# Designing a nanobody against a Bacillota mRNA interferase

The target, an mRNA interferase from Bacillota: MRHEKIYRGEIYLAKLDFVIGIKQGEVRQVLIIQNNIGNYFNDTVIIAVITSHIQKSDLPTHVRLSYGYGLVKDSIVMLEQLRTVDKRRLGIRVDSLNNKDLLKVNRSLLISIGIVPG

The starting nanobody, numbered sequentially along its chain: QVQLQESGGGLVQAGGSLRLSCAASAAITDSILVGWYRQAPGKERAAAAAAYGDRIFVAADSVKGRFTISRDNAKNTVYLQMNSLKPEDTAVYYCAAVDFDRDGFEYWGQGTQVTVSS

The two are predicted to dock like this:
């Protein structure tokens, strides 16, 4: 039974059925990007995948996060790696983005889904 | 069905150490995400550390390098080693477990008080 409500901008540890670059489900850090009305009423949430494998060039759909959000390493939120997941895949909430980083996420998300030019 | 019980809290002087224990009434396997949360007076509950298999997640810069989560599966026990304690670490500490093999069912302890005096 879940004790906490889920809010946009929160970072969770989630078990994903598949992970980019890995075939088996793994617990990964994810960012909640779904609106809070949906977070309250739906059985699912929309998340963006977070990775510590930052070896590629900076894409306009990537937002770099420092380890200050409960991250062991510098990490990237990949706004082109969106997933709808069941709330039961969410485990422990590790932090929430501050407003400045959430604004960067919003901009990168709009680019990713084609609303604004990259 | 699974019950979690924290112990090891108490009053400690700044700079001191405490080891919290979380005993589970049933097996804590490597497929279970375990973690510690804390809630300081007037604050929201926040994750302090989590582990899944051999992966460790440490929340917030304020605890980085000072708190270590571990588990002893033979004893069905999860530990939080807290070193170099500061008055800001004063909080109720909760153990939590998420069983992804049981549809993400969450287990929570009742909490143990940690008070750090200056």
């Amino acid at each position: 039974m879940r004790h906490e409500k889920i809010y946009r901008g929160e970072i969770y540890l989630a078990k994903l059925d598949f992970v980019i670059g890995i075939k088996q489900g793994e617990v990964r850090q994810v960012l909640i990007i779904q609106n809070n009305i949906g977070n309250y009423f739906n059985d699912t949430v929309i998340i963006a995948v977070i990775t510590s494998h930052i070896q590629k060039s900076d894409l306009p759909t990537h937002v770099r996060l420092s380890y200050g959000y409960g991250l062991v390493k510098d990490s990237i939120v990949m706004l082109e790696q969106l997933r709808t997941v069941d709330k039961r895949r969410l485990g422990i909430r590790v932090d929430s983005l501050n407003n400045k980083d959430l604004l960067k996420v919003n901009r990168s998300l709009l680019i990713s889904i084609g609303i604004v030019p990259g | 069905q699974v019950q979690l019980q924290e112990s090891g809290g108490g009053l400690v002087q700044a700079g001191g150490s405490l080891r919290l224990s979380c005993a589970a009434s049933a097996a804590i396997t490597d497929s279970i995400l375990v973690g510690w949360y804390r809630q300081a007076p007037g604050k929201e509950r926040a994750a302090a550390a989590a582990a899944y298999g051999d992966r460790i997640f440490v929340a917030a810069d304020s605890v980085k390098g000072r708190f270590t989560i571990s588990r002893d599966n033979a004893k069905n026990t999860v530990y939080l080693q807290m070193n170099s304690l500061k008055p800001e670490d004063t909080a109720v500490y909760y153990c939590a477990a998420v069983d992804f093999d049981r549809d993400g069912f969450e287990y929570w302890g009742q909490g143990t008080q940690v008070t750090v005096s200056s």

Every structure and binding outcome here is predicted by computation, and none is measured.

## Round 1: V98T and E106L

In the binder's CDR3, Val98 rests on target Gly91 and Glu106 on target Met1. What do threonine and leucine do there?

They are predicted to boost binding, and both carry forward. Thr98 grazes Gly91, while Leu106 brushes Met1, Glu4, Gly91 and Ile92. Binder Phe100 gains target Leu90, and a salt bridge from binder Asp101 to Lys15 replaces one from Asp103 to Arg88. The loop may sit better overall.

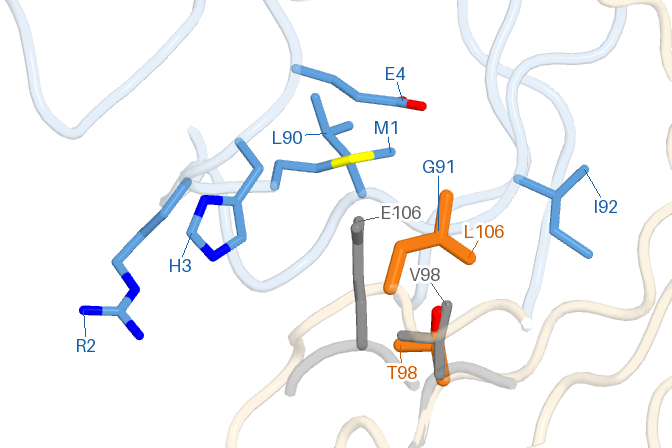
V98T and E106L near target Met1, Gly91 and Ile92, with old side chains gray, new ones orange and target residues blue. Dashes in these pictures mark polar contacts in a single prediction; the discussion ignores those that don't recur across predictions.

## Round 2: Y52E and F105D

Tyr52 in CDR2 hydrogen-bonds to target Lys15 and lies against Val27, while Phe105 in CDR3 skims Met1. How do two acids fare instead?

The pair is predicted to diminish binding sharply and is dropped. Glu52 keeps Val27 and Asp105 hydrogen-bonds to Met1's backbone, but both polar links to Lys15, from binder positions 52 and 101, disappear. That loss may contribute.

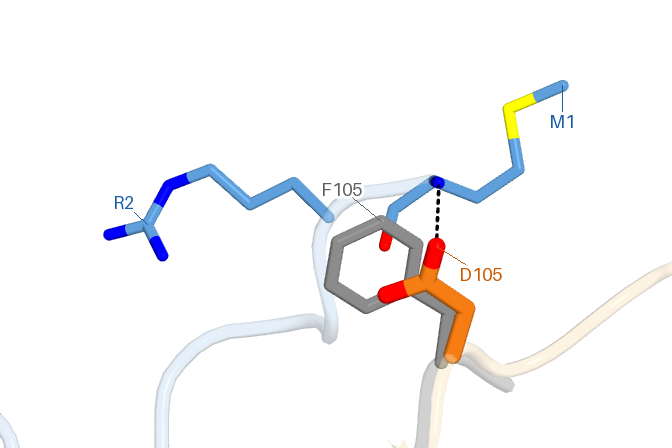
F105D beside target Met1 and Arg2.

## Round 3: V34A and A59M

Val34 in CDR1 grazes target Ile92, and Ala59 in CDR2 makes a backbone hydrogen bond with target Gly70. What if one shrinks and the other grows?

Predicted binding holds steady, and neither change is kept. Both contacts persist, as suits a light touch and a main-chain bond. Binder Phe57 gains a backbone bond to target Val72, while binder Arg45 loses one to Arg93.

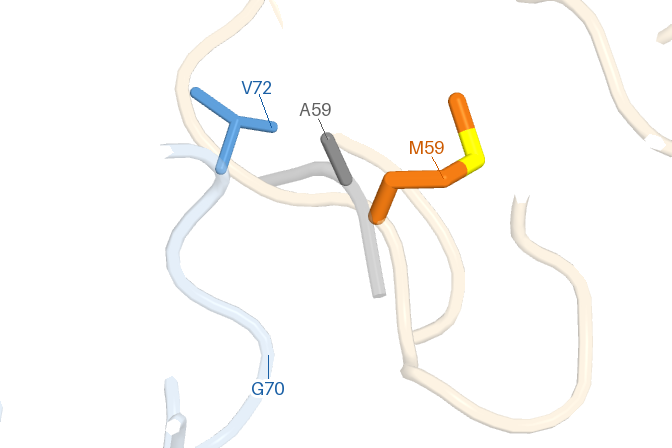
A59M beside target Gly70 and Val72.

## Round 4: A50P and Y52S

Binder Ala50 brushes target Leu13 and Ile92, and Tyr52 meets Lys15 and Val27. What follows from proline and serine?

Together they are predicted to diminish binding greatly and are discarded. No reliable binding pose emerges. Proline, lacking a backbone NH, may disturb the binder's strand, though serine's role cannot be separated.

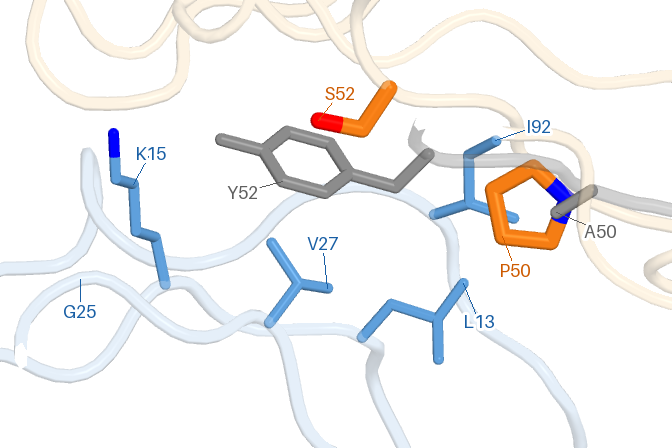
A50P and Y52S laid onto the earlier pose, near target Leu13, Lys15, Val27 and Ile92.

## Round 5: A50S and I56F

Binder Ala50 lightly touches target Leu13 and Ile92, as Ile56 does Val72. What about a hydroxyl at the first and a ring at the second?

These changes are predicted to diminish binding steeply and are dropped. The light touches remain, but the contacts Phe100 and Asp101 gained in round 1 vanish, and Asp103 returns to target Arg88. A hydroxyl may suit these greasy neighbors poorly, or the ring may shift CDR2.

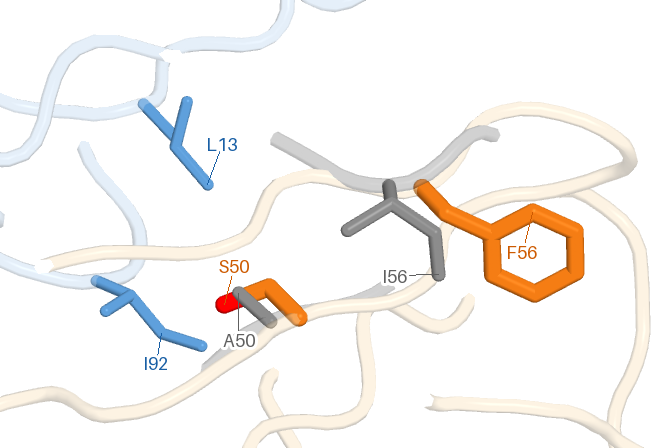
A50S and I56F with target Leu13 and Ile92.

## Round 6: V34W and Y52M

Binder Val34 skims target Ile92, while Tyr52 reaches Lys15 and Val27. How do tryptophan and methionine compare?

The combination is predicted to diminish binding greatly and is set aside. Met52 retains Val27 without the Lys15 bond. Trp34 gains no contact, so its bulk may simply crowd the nanobody.

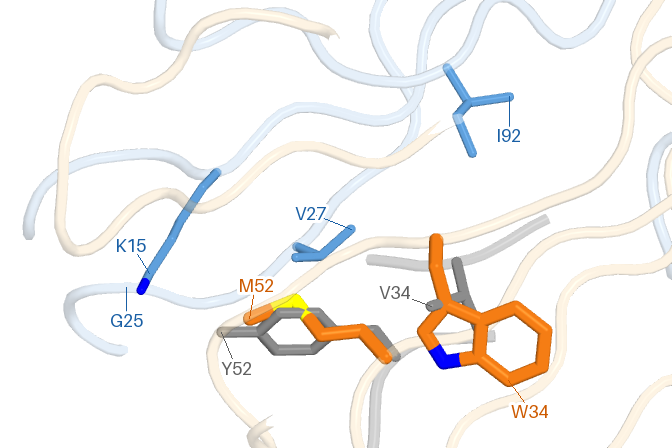
V34W and Y52M near target Lys15, Val27 and Ile92.

## Round 7: L33F and F105P

Leu33 in CDR1 nestles against target Leu13, Gly91 and Ile92, and binder Phe105 grazes Met1. What happens with phenylalanine and proline?

They are predicted to diminish binding severely, and neither stays. The complex has no dependable pose. The ring may overfill leucine's space, or proline may distort CDR3.

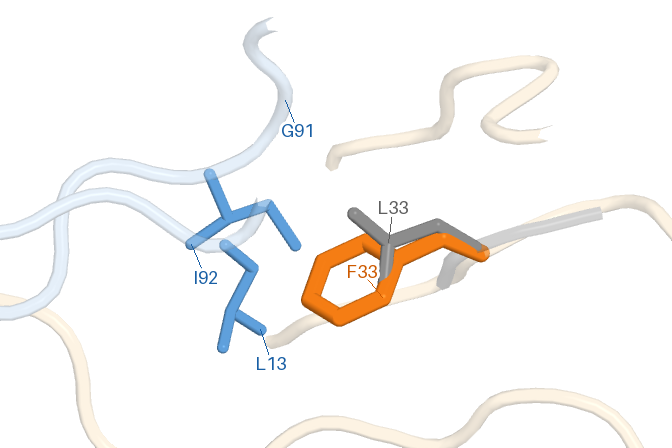
L33F laid onto the earlier pose, beside target Leu13, Gly91 and Ile92.

## Round 8: D101E and G104R

Binder Asp101 pairs with target Lys15, and Gly104 brushes Arg88 and Leu90. What do longer, charged side chains bring?

This pair is predicted to diminish binding and is dropped. Glu101 preserves the salt bridge, but binder Phe100 loses Leu90. Arg104 lies near target Arg88 and Arg89, where like charges plausibly repel.

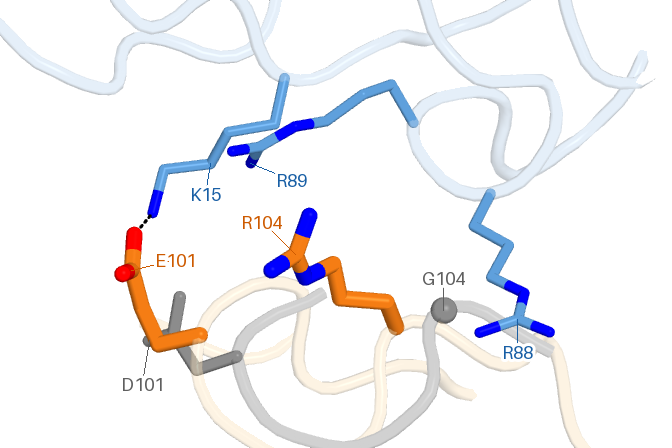
D101E and G104R with target Lys15, Arg88 and Arg89.

## Round 9: V34D and Y52L

Again binder Val34 borders target Ile92, and Tyr52 contacts Lys15 and Val27. What of aspartate and leucine?

The changes are predicted to diminish binding sharply and are discarded. No trustworthy pose results. Position 34 usually faces a nanobody's core, where a charge would be costly, although Leu52 may also contribute.

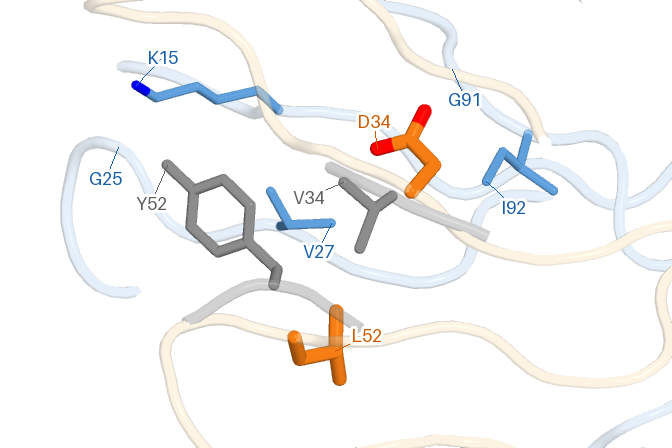
V34D and Y52L laid onto the earlier pose, near target Lys15, Val27 and Ile92.

## Round 10: I56V and A59M

Binder Ile56 skims target Val72, and Ala59 bonds to Gly70 through its backbone. How does methionine fare with valine as its partner?

This pairing is predicted to boost binding and joins the best design so far. Both contacts remain. As in round 3, binder Phe57 bonds to Val72's backbone and Ala50 settles onto Ile92, while binder Lys64 also bonds to target Leu71. The smaller Val56 may help CDR2 settle, though neither change is tested alone.

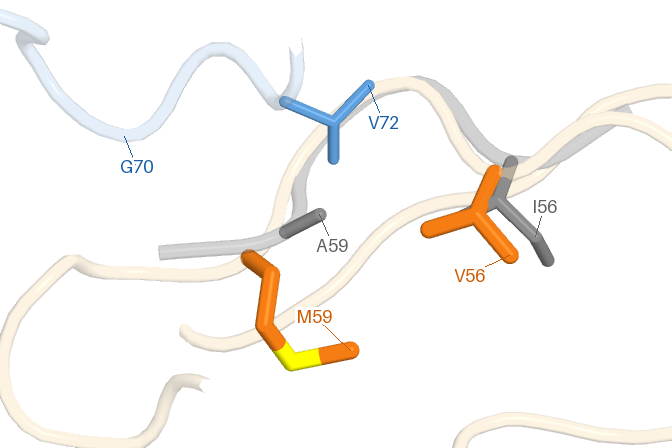
I56V and A59M beside target Gly70 and Val72.

## Round 11: F100M and F105M

Binder Phe100 covers target Ala14, Lys15 and Arg89 through Gly91, with a backbone bond to Arg89. Phe105 now rests on Arg2 and Arg88. Can methionines stand in?

They are predicted to diminish binding greatly and are dropped. Met100 picks up Val27 but loses Arg89 and Leu90, and Met105 only grazes Arg2. Flexible chains probably cover this surface less well than flat rings.

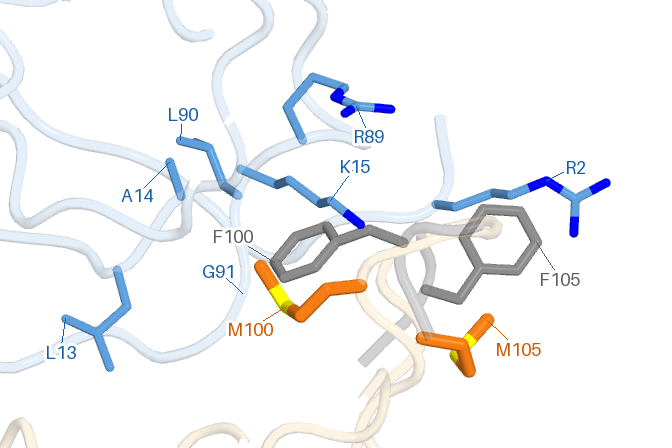
F100M and F105M with target Arg2, Lys15, Arg89, Leu90 and Gly91.

## Round 12: F100V and G104F

Binder Phe100 spans that same patch, while Gly104 skims target Arg88 and Leu90. What if the ring moves from 100 to 104?

The move is predicted to diminish binding severely and is not kept. No reliable pose forms. Valine is probably too short for the patch, and the loop may need glycine's flexibility.

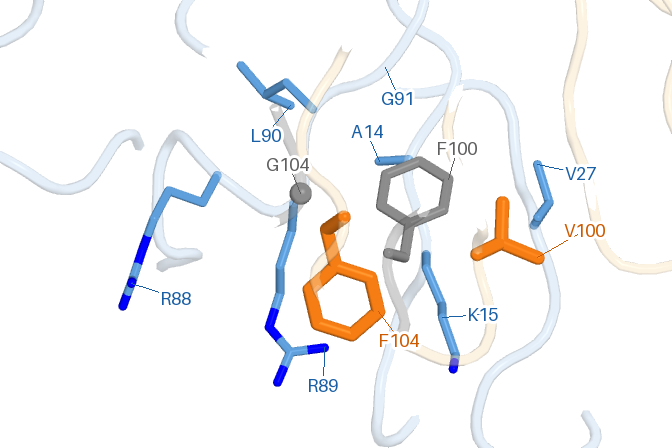
F100V and G104F laid onto the earlier pose, near target Lys15, Arg88, Arg89 and Gly91.

## Round 13: Y52E and D103W

Binder Tyr52 now contacts only target Val27, and Asp103 grazes Arg88. What do glutamate and tryptophan do here?

Together they are predicted to boost binding, and both carry forward. Glu52 keeps Val27, while Trp103 makes no lasting contact. Binder Val58 shifts from Leu13 to Gly70, and Leu106 settles on Ile92. The contacts leave the gain unexplained, but the contrast with round 2 suggests that Glu52's effect depends on the changes around it.

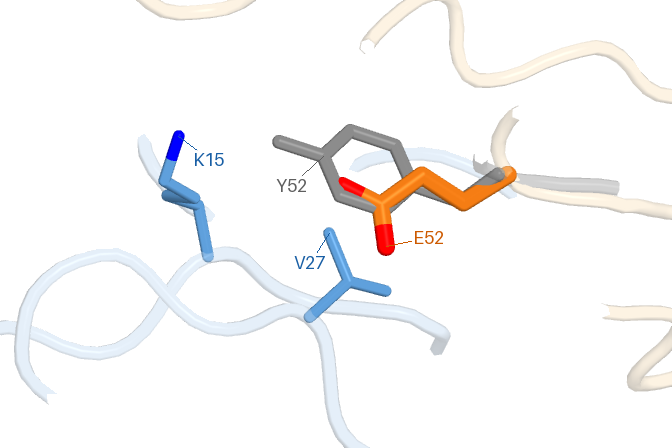
Y52E near target Lys15 and Val27.

## Round 14: R55T and F57Q

Binder Arg55 brushes target Glu26 and Val27, and Phe57 lies across Leu13, Val27 and Gln29. How do smaller polar residues compare?

They are predicted to diminish binding and are dropped. Thr55 loses steady contact, and Gln57 keeps only Leu13 and the backbone bond to Val72. Losing the ring's broad nonpolar face is a likely cost.

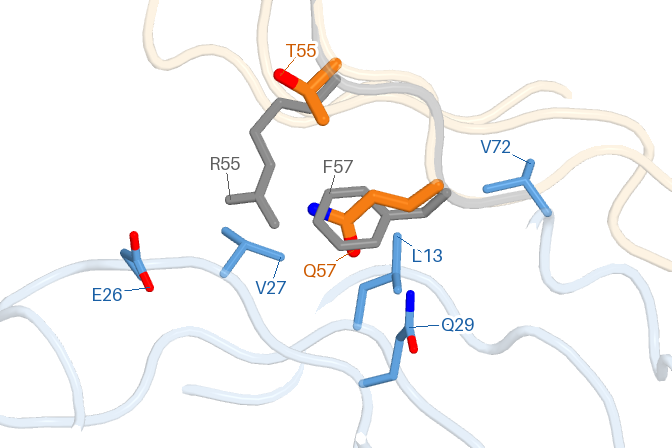
R55T and F57Q with target Leu13, Glu26, Val27, Gln29 and Val72.

## Round 15: V34A and F105D

Binder Val34 grazes target Ile92, and Phe105 now just skims Arg88. What do alanine and aspartate offer?

Predicted binding is essentially unchanged, so the best design so far stands. Ala34 still grazes Ile92. Asp105 pairs with target Arg2 and Asp101 with Arg89, but binder Val58 loses Gly70 and Leu106 loses Ile92, perhaps canceling any benefit.

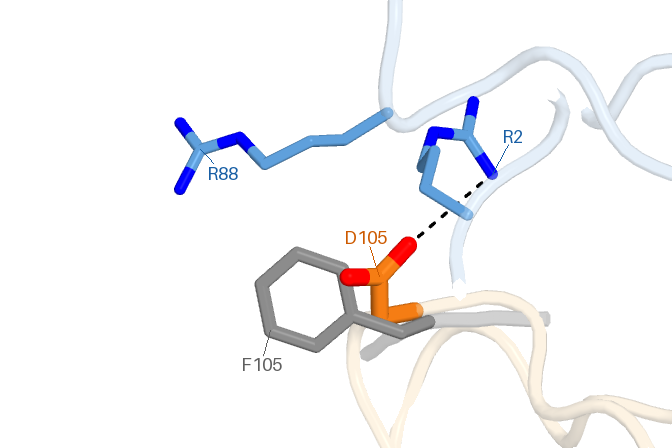
F105D with target Arg2 and Arg88.

## Round 16: I32T and F105D

Ile32 in CDR1 has no lasting target contact, while binder Phe105 brushes Arg88. What does threonine do alongside the aspartate?

Predicted binding again stays level, and neither change is adopted. Neither new residue holds a steady contact, and the shifts elsewhere repeat round 15's. Position 105 appears peripheral in this design.

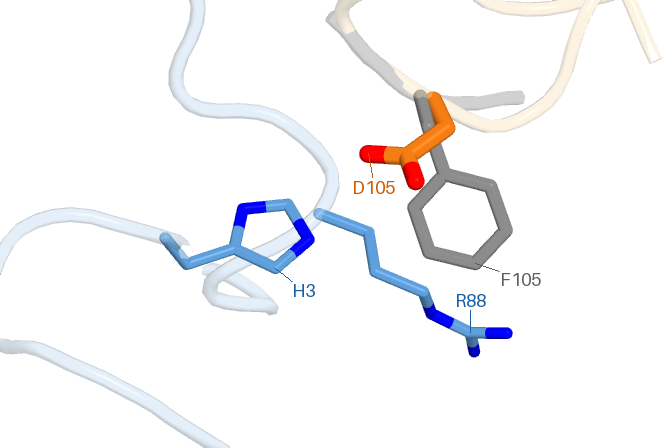
F105D near target His3 and Arg88.

## Round 17: V34A and T98V

Binder Val34 skims target Ile92, and Thr98 now has no steady contact. What comes of alanine at 34 with valine restored at 98?

The pair is predicted to diminish binding and is dropped. Ala34 grazes Ile92 and Val98 grazes Gly91, while binder Val58 slips from Gly70 to Leu13. Since V34A appeared in two neutral rounds, suspicion falls on losing Thr98, which may help shape CDR3.

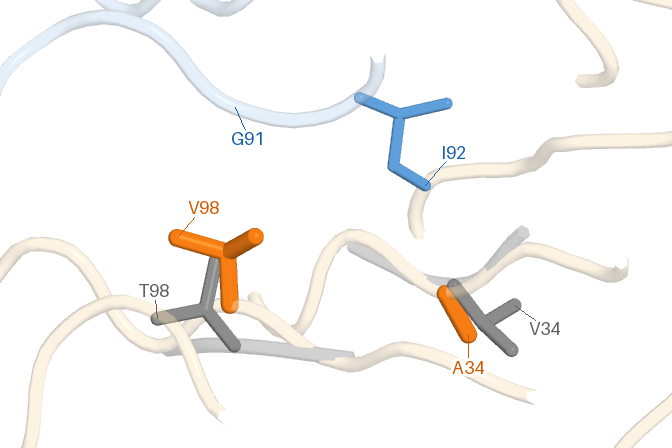
V34A and T98V beside target Gly91 and Ile92.

## Round 18: V58T and Y107D

Binder Val58 sits on target Gly70 and Val94, while Tyr107 has no lasting contact. What do threonine and aspartate change?

They are predicted to diminish binding and are not kept. Thr58 retains both neighbors and Asp107 brushes Met1 and His3. Despite some gains elsewhere, binder Phe57, Phe100 and Leu106 lose Gln29, Leu90 and Ile92 respectively, suggesting looser packing.

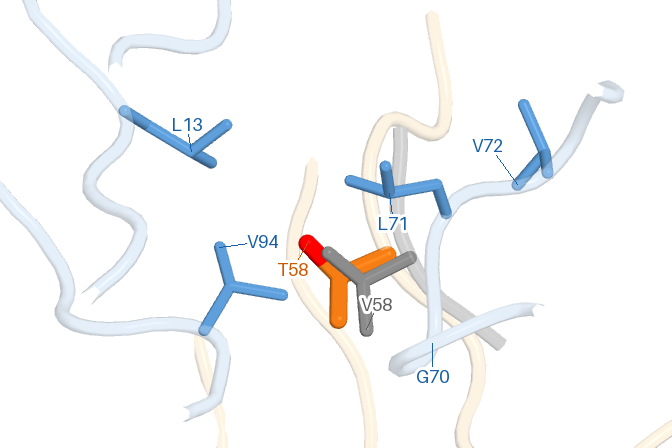
V58T with target Leu13, Gly70 and Val94.

## The final design

The overall best comes from round 13: QVQLQESGGGLVQAGGSLRLSCAASAAITDSILVGWYRQAPGKERAAAAAAEGDRVFVMADSVKGRFTISRDNAKNTVYLQMNSLKPEDTAVYYCAATDFDRWGFLYWGQGTQVTVSS

It carries Y52E, I56V, A59M, V98T, D103W and E106L, and is predicted to bind far better than the start, with a confidently modelled interface.

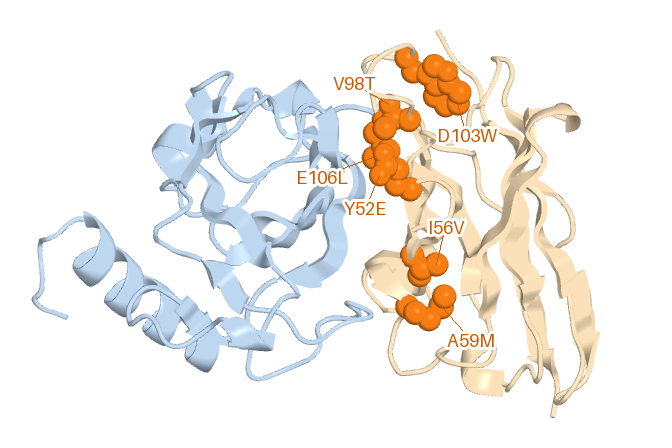
The final complex, with the target pale blue, the binder pale orange and side chains differing from the start as orange spheres.

## What this target wants from a binder

The predictions favor nonpolar cover for the target's strands. Binder Leu33, Tyr37 and Leu106 gather around Ile92, Phe57 spans Leu13, Val27 and Gln29, and Val58 meets Gly70 and Val94. Phe100 lies across Lys15 and Arg89 through Gly91. Aromatic rings look preferable at 57 and 100, and leucine at 33.

Polar links complete the modelled interface. Binder Asp101 pairs with Lys15, Tyr37 bonds to Arg93's backbone, and the main chain at 57 and 59 bonds to Val72 and Gly70. Glu52 against Val27 is favored only in context, and threonine seems preferable to valine at 98.

The predictions favor keeping Ala50 and Gly104, and avoiding bulk or charge at 34, proline at 50 or 105, and added positive charge near target Arg88 and Arg89. Because every change came paired, these preferences remain inferences.